Scientist: The target is Lipo-like protein from Erythrobacteraceae, possibly one domain of it, and the binder is a nanobody. Both chains are numbered straight through from the first residue shown.
Target sequence: MHRSYSAMLLAIGLAACSTSSGGGGSTAGHVTLEGTVAYRERIALVPDAVITVQIRDVSLQDAPSVTIASTEFKSEGRQVPIPFSLKYDPAKIEPRRTYSVFARIDDSGGRMLWITDTHNPLPPPGQSIALNLVSANR
Starting nanobody sequence, the first parent sequence: QVQLVQSGGGLVQAGGSLRLSCAASVRGFSILQMGWYRQAPGKQRELVADINSGGSTNYADSGKGRFTISRDNAKNTVYLQMNRLKPEDTAVYYCHALVLGRILDDAWGQGTQVTVSS

Co-folded model of the target and the binder:
Amino acid sequence: MHRSYSAMLLAIGLAACSTSSGGGGSTAGHVTLEGTVAYRERIALVPDAVITVQIRDVSLQDAPSVTIASTEFKSEGRQVPIPFSLKYDPAKIEPRRTYSVFARIDDSGGRMLWITDTHNPLPPPGQSIALNLVSANR
Amino acid sequence: QVQLVQSGGGLVQAGGSLRLSCAASVRGFSILQMGWYRQAPGKQRELVADINSGGSTNYADSGKGRFTISRDNAKNTVYLQMNRLKPEDTAVYYCHALVLGRILDDAWGQGTQVTVSS
Repeated sequence: MHRSYSAMLLAIGLAACSTSSGGGGSTAGHVTLEGTVAYRERIALVPDAVITVQIRDVSLQDAPSVTIASTEFKSEGRQVPIPFSLKYDPAKIEPRRTYSVFARIDDSGGRMLWITDTHNPLPPPGQSIALNLVSANR
Repeated sequence: QVQLVQSGGGLVQAGGSLRLSCAASVRGFSILQMGWYRQAPGKQRELVADINSGGSTNYADSGKGRFTISRDNAKNTVYLQMNRLKPEDTAVYYCHALVLGRILDDAWGQGTQVTVSS
């Protein structure tokens, strides 16, 4: 009973892991990354700015990164920090690859205003991320 | 690595035109924005114009209405058409690229001299 369940019932411990559909309240097979985008400059964001947040595979040194998931939405008059939700397929996340979370903010005419400039590792499912953006026009 | 190779500078009379070219050779990077800066002797480097990958342009006041930036995404090449040149436009012109690999980085061309004689 006690030890005899260990192998089979360590699968019960693993069942807790196997019942994880990605945490964060995602639908079956998908995970939601929650977070915020912000910048430190005291500059008001134009009311119809466009925010893009992406998970990118940045593993290859000699090839462009590959977008795994992306979301785009308008600021609608909000100022930073602005929350975002980005759904992705955890099956596209491989243990030996490197994934980064990128964000940019454009004005309504498509001019790039703010962008992430550092590597922001994709957090484990259920954890959120706060992205700091820098001016794209330096 | 990102390499920016510039061409097209030189000497021109006031009122004349020049076209600058800058070809990017990129490996492992996405080019988010390319543009042109200039630096006259004894002055700080200043923006002239930039263009992002979606085609949105931005121009400094000094060249607005006289200068046109354009790009050929298939060739990773940016152009600066400079018309109605003035002696004040005399400077070294630098191609710039804002590039994204794992992190955001700046790449600069070698510079090309533009001299506008009166």
All the structures and binding outcomes we discuss come from a structure prediction model; none has been measured.

Scientist: The first trial is p.Phe29Tyr, in the binder's CDR1. Phe29 only grazes target Pro64. Does the change leave the binder better or worse at binding the target than the parent sequence?

Colleague: Worse, by a large margin, according to the prediction. The model finds no placement it trusts for the Tyr29 variant, so there are no new contacts to read. The change adds just one hydroxyl to a residue at the edge of the interface, and the contacts don't explain so large a drop. The parent sequence stays as it is.

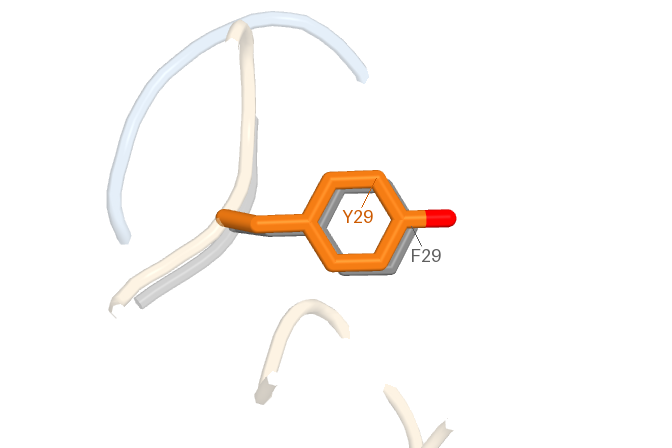
Close-up of p.Phe29Tyr, with the old side chain in gray and the new one in orange; target residues would be blue, but none is close enough to be drawn. Only one of the repeated predictions is pictured each time, with dashes for its possible hydrogen bonds; the text counts only contacts that most of the models share.

Scientist: Next is p.Leu98Phe, in CDR3. Leu98 lies lightly against target Met112, Ala136 and Arg138. Does this change affect how the binder binds the target?

Colleague: It seems to: predicted binding weakens greatly. Again the model commits to no reliable pose, so what Phe98 would touch is unknown. Phenylalanine is bulkier than leucine, and perhaps this arrangement has no room for it, but that is only an inference. Leu98 stays in the parent sequence.

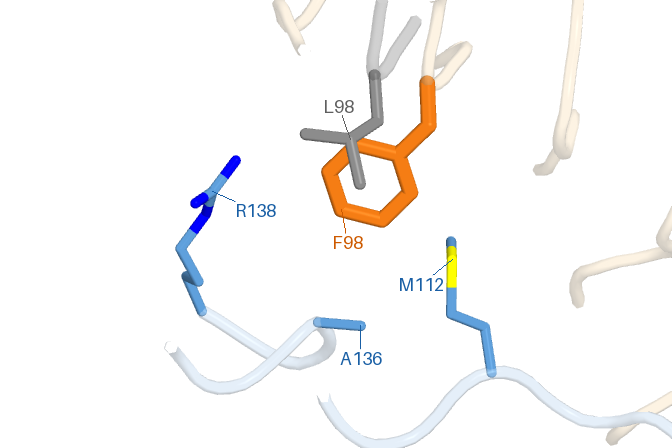
Close-up of p.Leu98Phe with target residues Met112, Ala136 and Arg138.

Scientist: Now p.Asn52Tyr, in CDR2. The Asn52 side chain hydrogen-bonds to the backbone of target Gly110. True or false: this variant binds the target less tightly than the parent sequence does?

Colleague: True, and the predicted loss is large. No dependable pose comes back for Tyr52. A likely reason is that a small polar side chain, already making a hydrogen bond, gives way to a much larger aromatic one. Asn52 is kept.

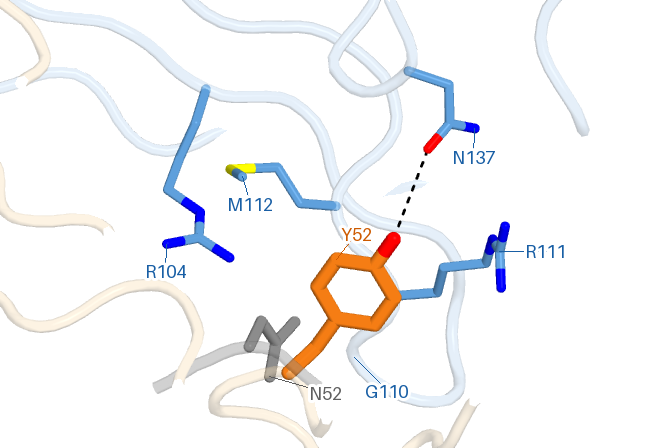
Close-up of p.Asn52Tyr with target residues Arg104, Gly110, Arg111, Met112 and Asn137.

Scientist: The next trial combines p.Gln33Glu/p.Arg102Pro/p.Ile103Gly. In CDR1, Gln33 packs against target Met112. In CDR3, the Arg102 side chain packs on target Val58 and hydrogen-bonds to its backbone, while Ile103 packs on target Thr118 and His119. Is the triple variant going to bind the target worse?

Colleague: Yes, much worse, the model predicts, and it offers no pose to trust. Proline can't replace arginine's hydrogen bond, and glycine has no side chain to pack with, so lost CDR3 contacts may be the cause. The three changes came together, so none can be blamed alone. The parent sequence is unchanged.

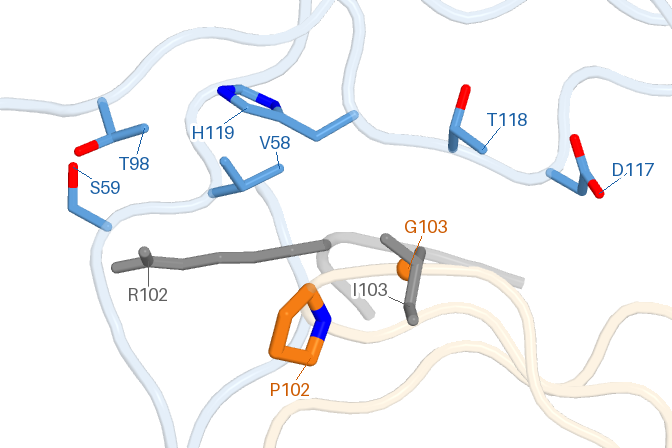
Close-up of p.Arg102Pro/p.Ile103Gly, laid onto the earlier design's pose, with target residues Val58, Ser59, Thr98, Asp117, Thr118 and His119.

Scientist: Then p.Ser56Gly, in CDR2. Ser56 packs on target Gly110, and its side chain hydrogen-bonds to the backbone of target Arg111. Is the binder better or worse for it, set against the parent sequence?

Colleague: Worse, the model expects, though the drop is less severe than in the trials so far. It gives no confident placement for the variant. Glycine has no hydroxyl, so the hydrogen bond to Arg111 can't form, which may account for the loss in this setting. Ser56 remains.

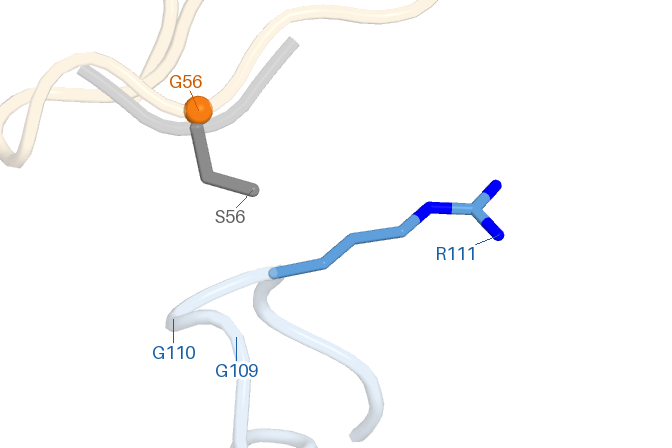
Close-up of p.Ser56Gly with target residues Gly109, Gly110 and Arg111.

Scientist: Next, p.Ile103Leu in CDR3. Ile103 packs on target Thr118 and His119. Does swapping it affect binding to the target?

Colleague: It seems to: predicted binding improves clearly, and Leu103 is carried forward into a new parent sequence. Leu103 touches the same two target residues, but the whole pose shifts. Binder Phe29 now packs on target Ala63 and Pro64, and Leu98 on Arg138, while Ser56 no longer packs on Gly110. Leucine and isoleucine are equally greasy and similar in size, so the gain may come from the shift rather than from residue 103's own contacts.

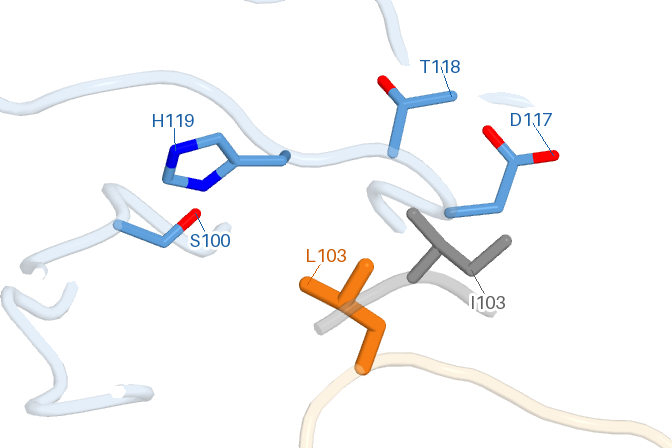
Close-up of p.Ile103Leu with target residues Ser100, Asp117, Thr118 and His119.

Scientist: On that new parent sequence comes p.Arg27Lys/p.Arg102Lys/p.Asp106Ala. Arg27, in CDR1, scarcely meets target Pro64. Arg102 still holds target Val58 by packing and a hydrogen bond to its backbone, and Asp106, in CDR3, forms a salt bridge with target Arg138. True or false: the variant binds less tightly than the parent sequence?

Colleague: True; the model predicts far weaker binding and no trustworthy pose. Alanine carries no charge, so the salt bridge to Arg138 must go, and that is a reasonable suspect. The trial can't separate it from the two lysine changes, though. None of the three is kept.

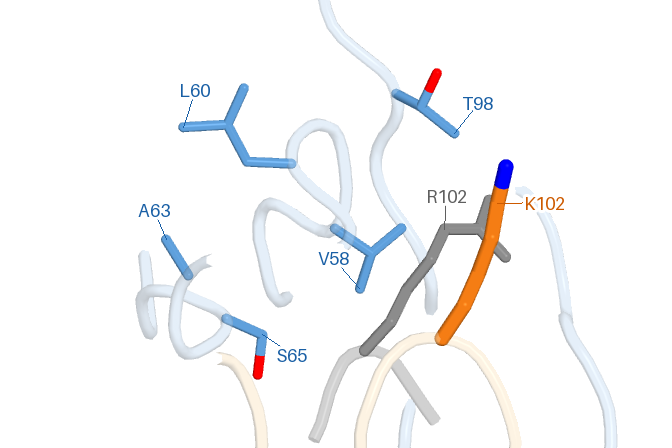
Close-up of p.Arg102Lys with target residues Val58, Leu60, Ala63, Ser65 and Thr98.

Scientist: Now p.Phe29Tyr/p.Ser56Gly/p.Leu98Phe, made together on the parent sequence with Leu103. There, Phe29 packs on target Asp62, Ala63 and Pro64; Ser56 packs on target Arg111 and hydrogen-bonds to its backbone; Leu98 packs on target Ala136 and Arg138. Is this variant going to bind the target worse?

Colleague: No, better, by a plain margin in the prediction, and all three changes are carried forward. The Tyr29 side chain hydrogen-bonds to the backbone of Asp62 and still packs on Ala63 and Pro64. Phe98 reaches Met112 and Ile115 as well as Ala136 and Arg138. Gly56 has no steady contact.

Elsewhere, Asn52 gains a hydrogen bond to the backbone of Gly109, the backbone of Arg102 gains one to Ser65, and Leu104 stops packing on Asp117. Phenylalanine's larger greasy surface probably helps, but the credit belongs to the set. Each change alone was predicted to hurt the starting design, so the altered pose, the combination or both may matter.

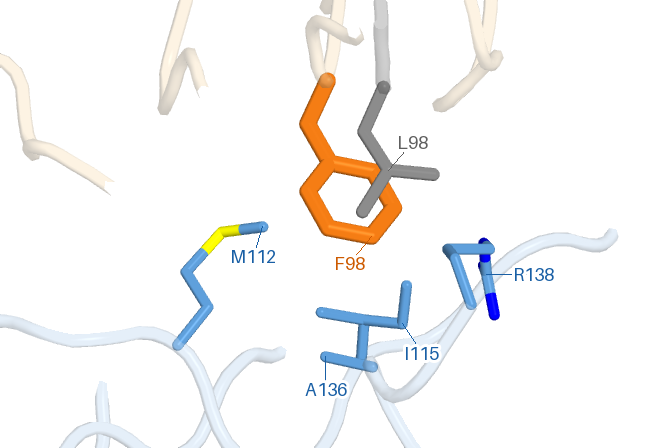
Close-up of p.Leu98Phe with target residues Met112, Ile115, Ala136 and Arg138.

Scientist: Next is p.Asn58Phe, in CDR2, where Asn58 packs on target Arg111. Does the binder come out better or worse than the parent sequence?

Colleague: Better, clearly so in the prediction, and Phe58 joins the parent sequence. It packs on the same Arg111, and binder Asp50 now packs there too. An aromatic ring offers the long arginine side chain a broader surface than asparagine does, which probably helps.

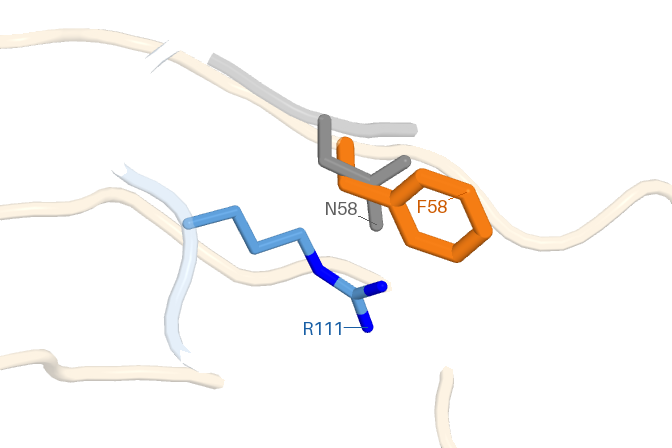
Close-up of p.Asn58Phe with target residue Arg111.

Scientist: Then p.Tyr29Asp/p.Leu100Phe/p.Asp106Ser. Tyr29 packs on target Pro64 and hydrogen-bonds to the backbone of Asp62. Leu100, in CDR3, packs on target Arg56 and Phe102, and Asp106 has its salt bridge with target Arg138. Does the trio affect binding?

Colleague: It seems to: binding is predicted to weaken drastically, with no settled pose. Serine is uncharged and can't keep the salt bridge, while Asp29 gives up an aromatic ring. Either could contribute, but the trial doesn't isolate them. The parent sequence stands.

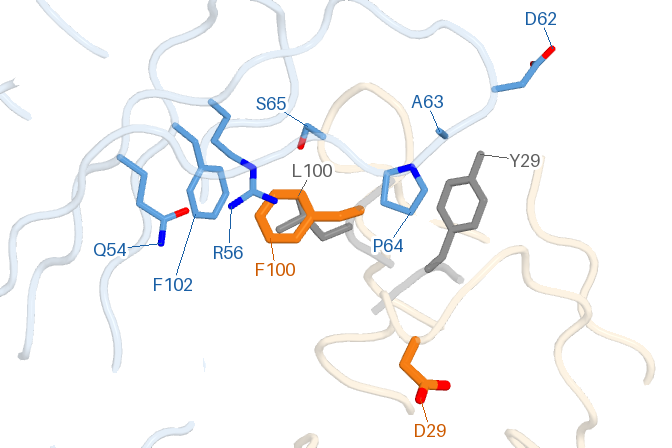
Close-up of p.Leu100Phe/p.Tyr29Asp with target residues Gln54, Arg56, Asp62, Ala63, Pro64, Ser65 and Phe102.

Scientist: Now p.Leu32Phe/p.Gly101Ala/p.Arg102Lys. Leu32, in CDR1, packs on target Met112. The backbone of Gly101, in CDR3, hydrogen-bonds to target Ser65. The Arg102 side chain packs on target Val58 and Gln61 and hydrogen-bonds to the Val58 backbone, while its own backbone bonds to Ser65. True or false: the variant binds less tightly than the parent sequence?

Colleague: True, and by a wide margin in the prediction. There is no reliable pose to inspect. All three replacements are conservative in character, and the contacts don't say which one does the damage. None is carried forward.

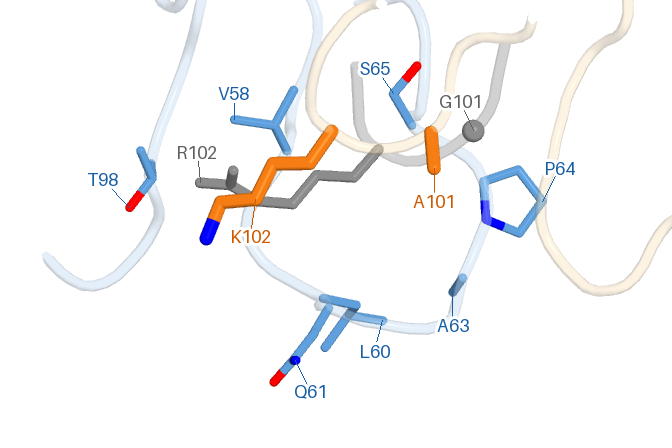
Close-up of p.Arg102Lys/p.Gly101Ala with target residues Val58, Leu60, Gln61, Ala63, Pro64, Ser65 and Thr98.

Scientist: Next, p.Gly28Asp/p.Phe98Gly/p.Leu104Phe. Gly28, in CDR1, just brushes target Pro64. Phe98 packs on target Met112, Ile115, Ala136 and Arg138, and Leu104, in CDR3, packs on target Ile115. Is this variant going to bind the target worse?

Colleague: Yes, far worse by the model's estimate, though this time there are contacts to compare. Asp28 packs on Pro64, Phe104 packs on Met112, Ile115 and Asp117, and Gln33 gains a hydrogen bond to Asn137. Against that, Gly98 has no steady contact, Tyr29 loses its hydrogen bond to Asp62, His96 comes off Arg138 and Leu100 comes off Arg56. Losing the ring at 98 is a likely contributor, since glycine has no side chain to pack. The parent sequence is unchanged.

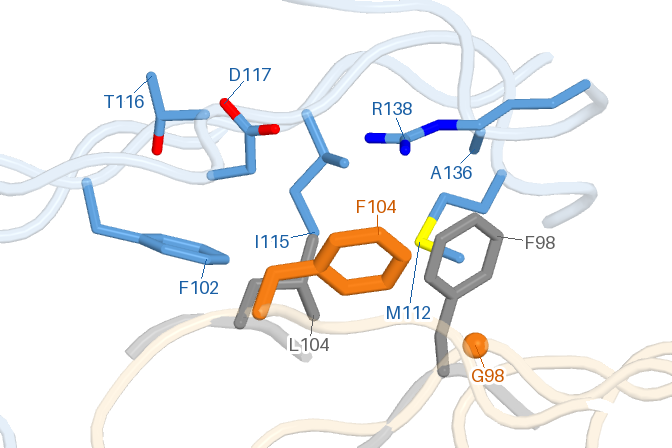
Close-up of p.Leu104Phe/p.Phe98Gly with target residues Phe102, Met112, Ile115, Thr116, Asp117, Ala136 and Arg138.

Scientist: Then p.Gln33Tyr/p.Leu100Asp/p.Gly101Met. Gln33 packs on target Met112 and hydrogen-bonds to its backbone, Leu100 packs on target Arg56 and Phe102, and the Gly101 backbone bonds to target Ser65. Better or worse than the parent sequence?

Colleague: Worse, and heavily so, in the prediction, with no pose the model stands behind. Aspartate is charged where leucine was greasy, so it probably packs poorly on Phe102. The other two changes may matter just as much. All three original residues stay.

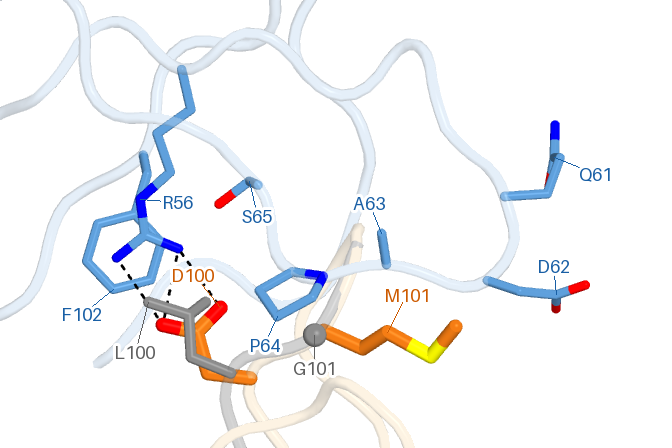
Close-up of p.Gly101Met/p.Leu100Asp with target residues Arg56, Gln61, Asp62, Ala63, Pro64, Ser65 and Phe102.

Scientist: A single change next: p.Leu104Arg, in CDR3, where Leu104 packs on target Ile115. Does it affect binding to the target?

Colleague: It seems to: the model predicts a severe loss and no credible pose. Arginine is long and charged, a poor match for greasy Ile115, and that is the likely reason. Here nothing else changed, so the loss does trace to this position. Leu104 is kept.

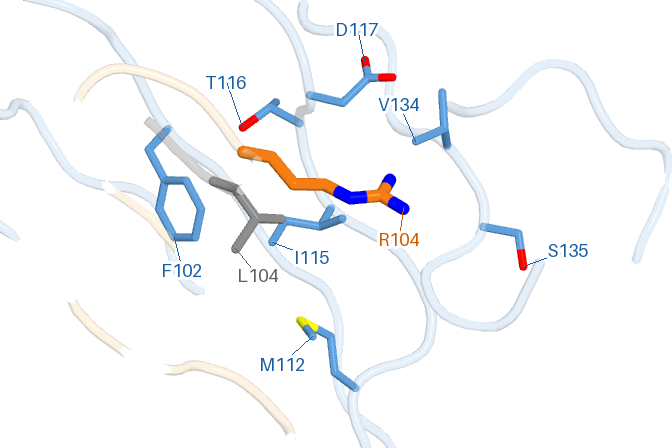
Close-up of p.Leu104Arg with target residues Phe102, Met112, Ile115, Thr116, Asp117, Val134 and Ser135.

Scientist: Now p.Arg102Tyr/p.Leu103Val/p.Asp106Ile. Arg102 holds target Val58, Gln61 and Ser65 as before, Leu103 packs on target His119, and Asp106 pairs with target Arg138. True or false: this variant binds the target less tightly than the parent sequence does?

Colleague: True; predicted binding is much weaker, and no firm pose emerges. Isoleucine can't form a salt bridge with Arg138, which may be part of it. The shares of Tyr102 and Val103 remain unknown. The parent sequence is retained.

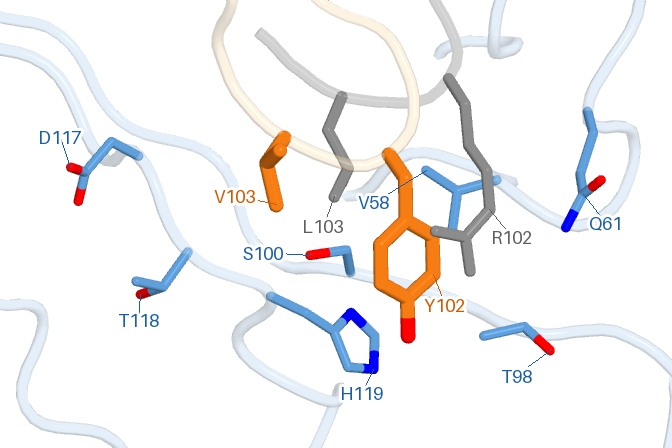
Close-up of p.Arg102Tyr/p.Leu103Val with target residues Val58, Gln61, Thr98, Ser100, Asp117, Thr118 and His119.

Scientist: Next, p.Gly28Ser/p.Arg102Glu/p.Asp106Glu. Gly28 is at the fringe near target Pro64, Arg102 keeps its contacts with target Val58, Gln61 and Ser65, and Asp106 keeps its salt bridge with target Arg138. Is the variant going to bind worse?

Colleague: Yes, far worse, the prediction says, again without a usable pose. Glu106 keeps the negative charge, but Glu102 reverses the charge of arginine, which makes it the more obvious suspect. That remains a guess, because the changes weren't separated. None is adopted.

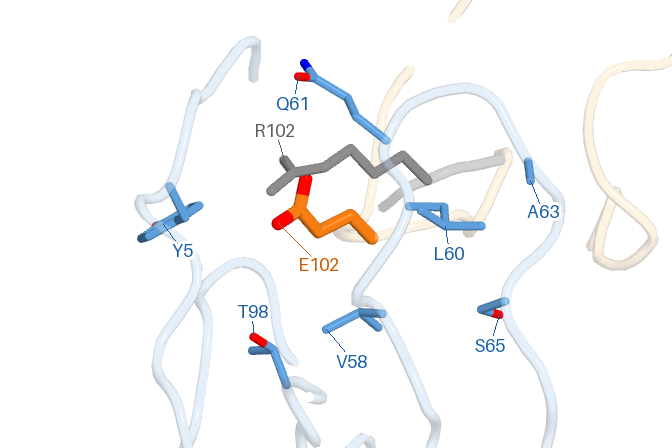
Close-up of p.Arg102Glu with target residues Tyr5, Val58, Leu60, Gln61, Ala63, Ser65 and Thr98.

Scientist: The last trial is p.Phe98Leu. Phe98 packs on target Met112, Ile115, Ala136 and Arg138. Does going back to leucine leave the binder better or worse than the parent sequence?

Colleague: Worse, with a large predicted loss. Leu98 still packs on Ala136 and Arg138 but no longer on Met112 or Ile115. Leu104 regains Asp117, while Gln33 loses its hydrogen bond to Met112, Asn52 loses the one to Gly109, and Asp50 stops packing on Arg111. Leucine's smaller surface probably covers too little here. Phe98 stays.

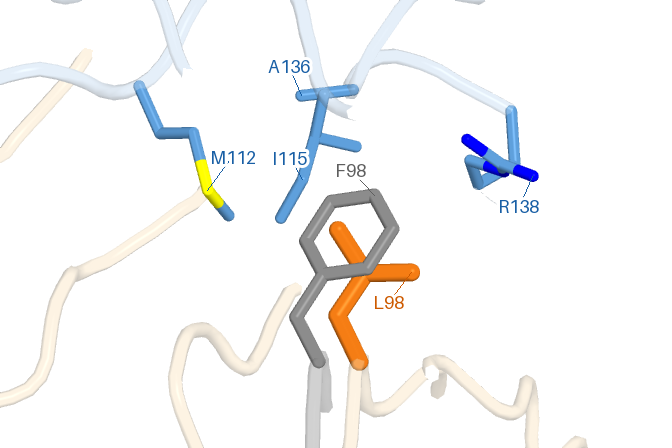
Close-up of p.Phe98Leu with target residues Met112, Ile115, Ala136 and Arg138.

Scientist: So which design finishes best?

Colleague: The parent sequence as it has stood since p.Asn58Phe. It carries p.Phe29Tyr/p.Ser56Gly/p.Asn58Phe/p.Leu98Phe/p.Ile103Leu and is predicted to bind far better than the starting design.
Final nanobody sequence: QVQLVQSGGGLVQAGGSLRLSCAASVRGYSILQMGWYRQAPGKQRELVADINSGGGTFYADSGKGRFTISRDNAKNTVYLQMNRLKPEDTAVYYCHAFVLGRLLDDAWGQGTQVTVSS

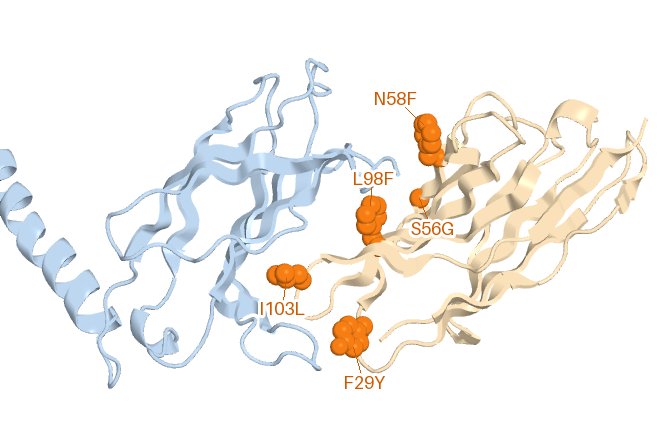
The whole final complex, with the target in pale blue, the binder in pale orange and the side chains that differ from the start as orange spheres.

Scientist: What does this target want from a binder?

Colleague: The predictions favor a CDR3 that is greasy in the middle and charged at chosen points. Position 98 wants phenylalanine, packed on target Met112, Ile115, Ala136 and Arg138. In the final setting leucine there is predicted to be much weaker, yet phenylalanine alone didn't suit the starting design. Position 104 wants leucine against Ile115, and arginine should be avoided. Leucine is favored over isoleucine at 103.

Leu100, Gly101, Arg102 and Asp106 are best left alone. They meet target Phe102, Ser65, Val58 and Arg138 respectively, and every trial that altered any of them was predicted to fare far worse. Those changes always came in groups, so how much each residue matters is unsettled.

In CDR2, a small polar asparagine suits position 52, beside the target's glycines, and tyrosine doesn't. An aromatic residue suits position 58, against Arg111. In CDR1, Tyr29 works alongside Gly56 and Phe98, though the tyrosine and glycine changes each looked harmful alone in the starting design. So the predictions also favor retesting a failed change once the pose around it has moved.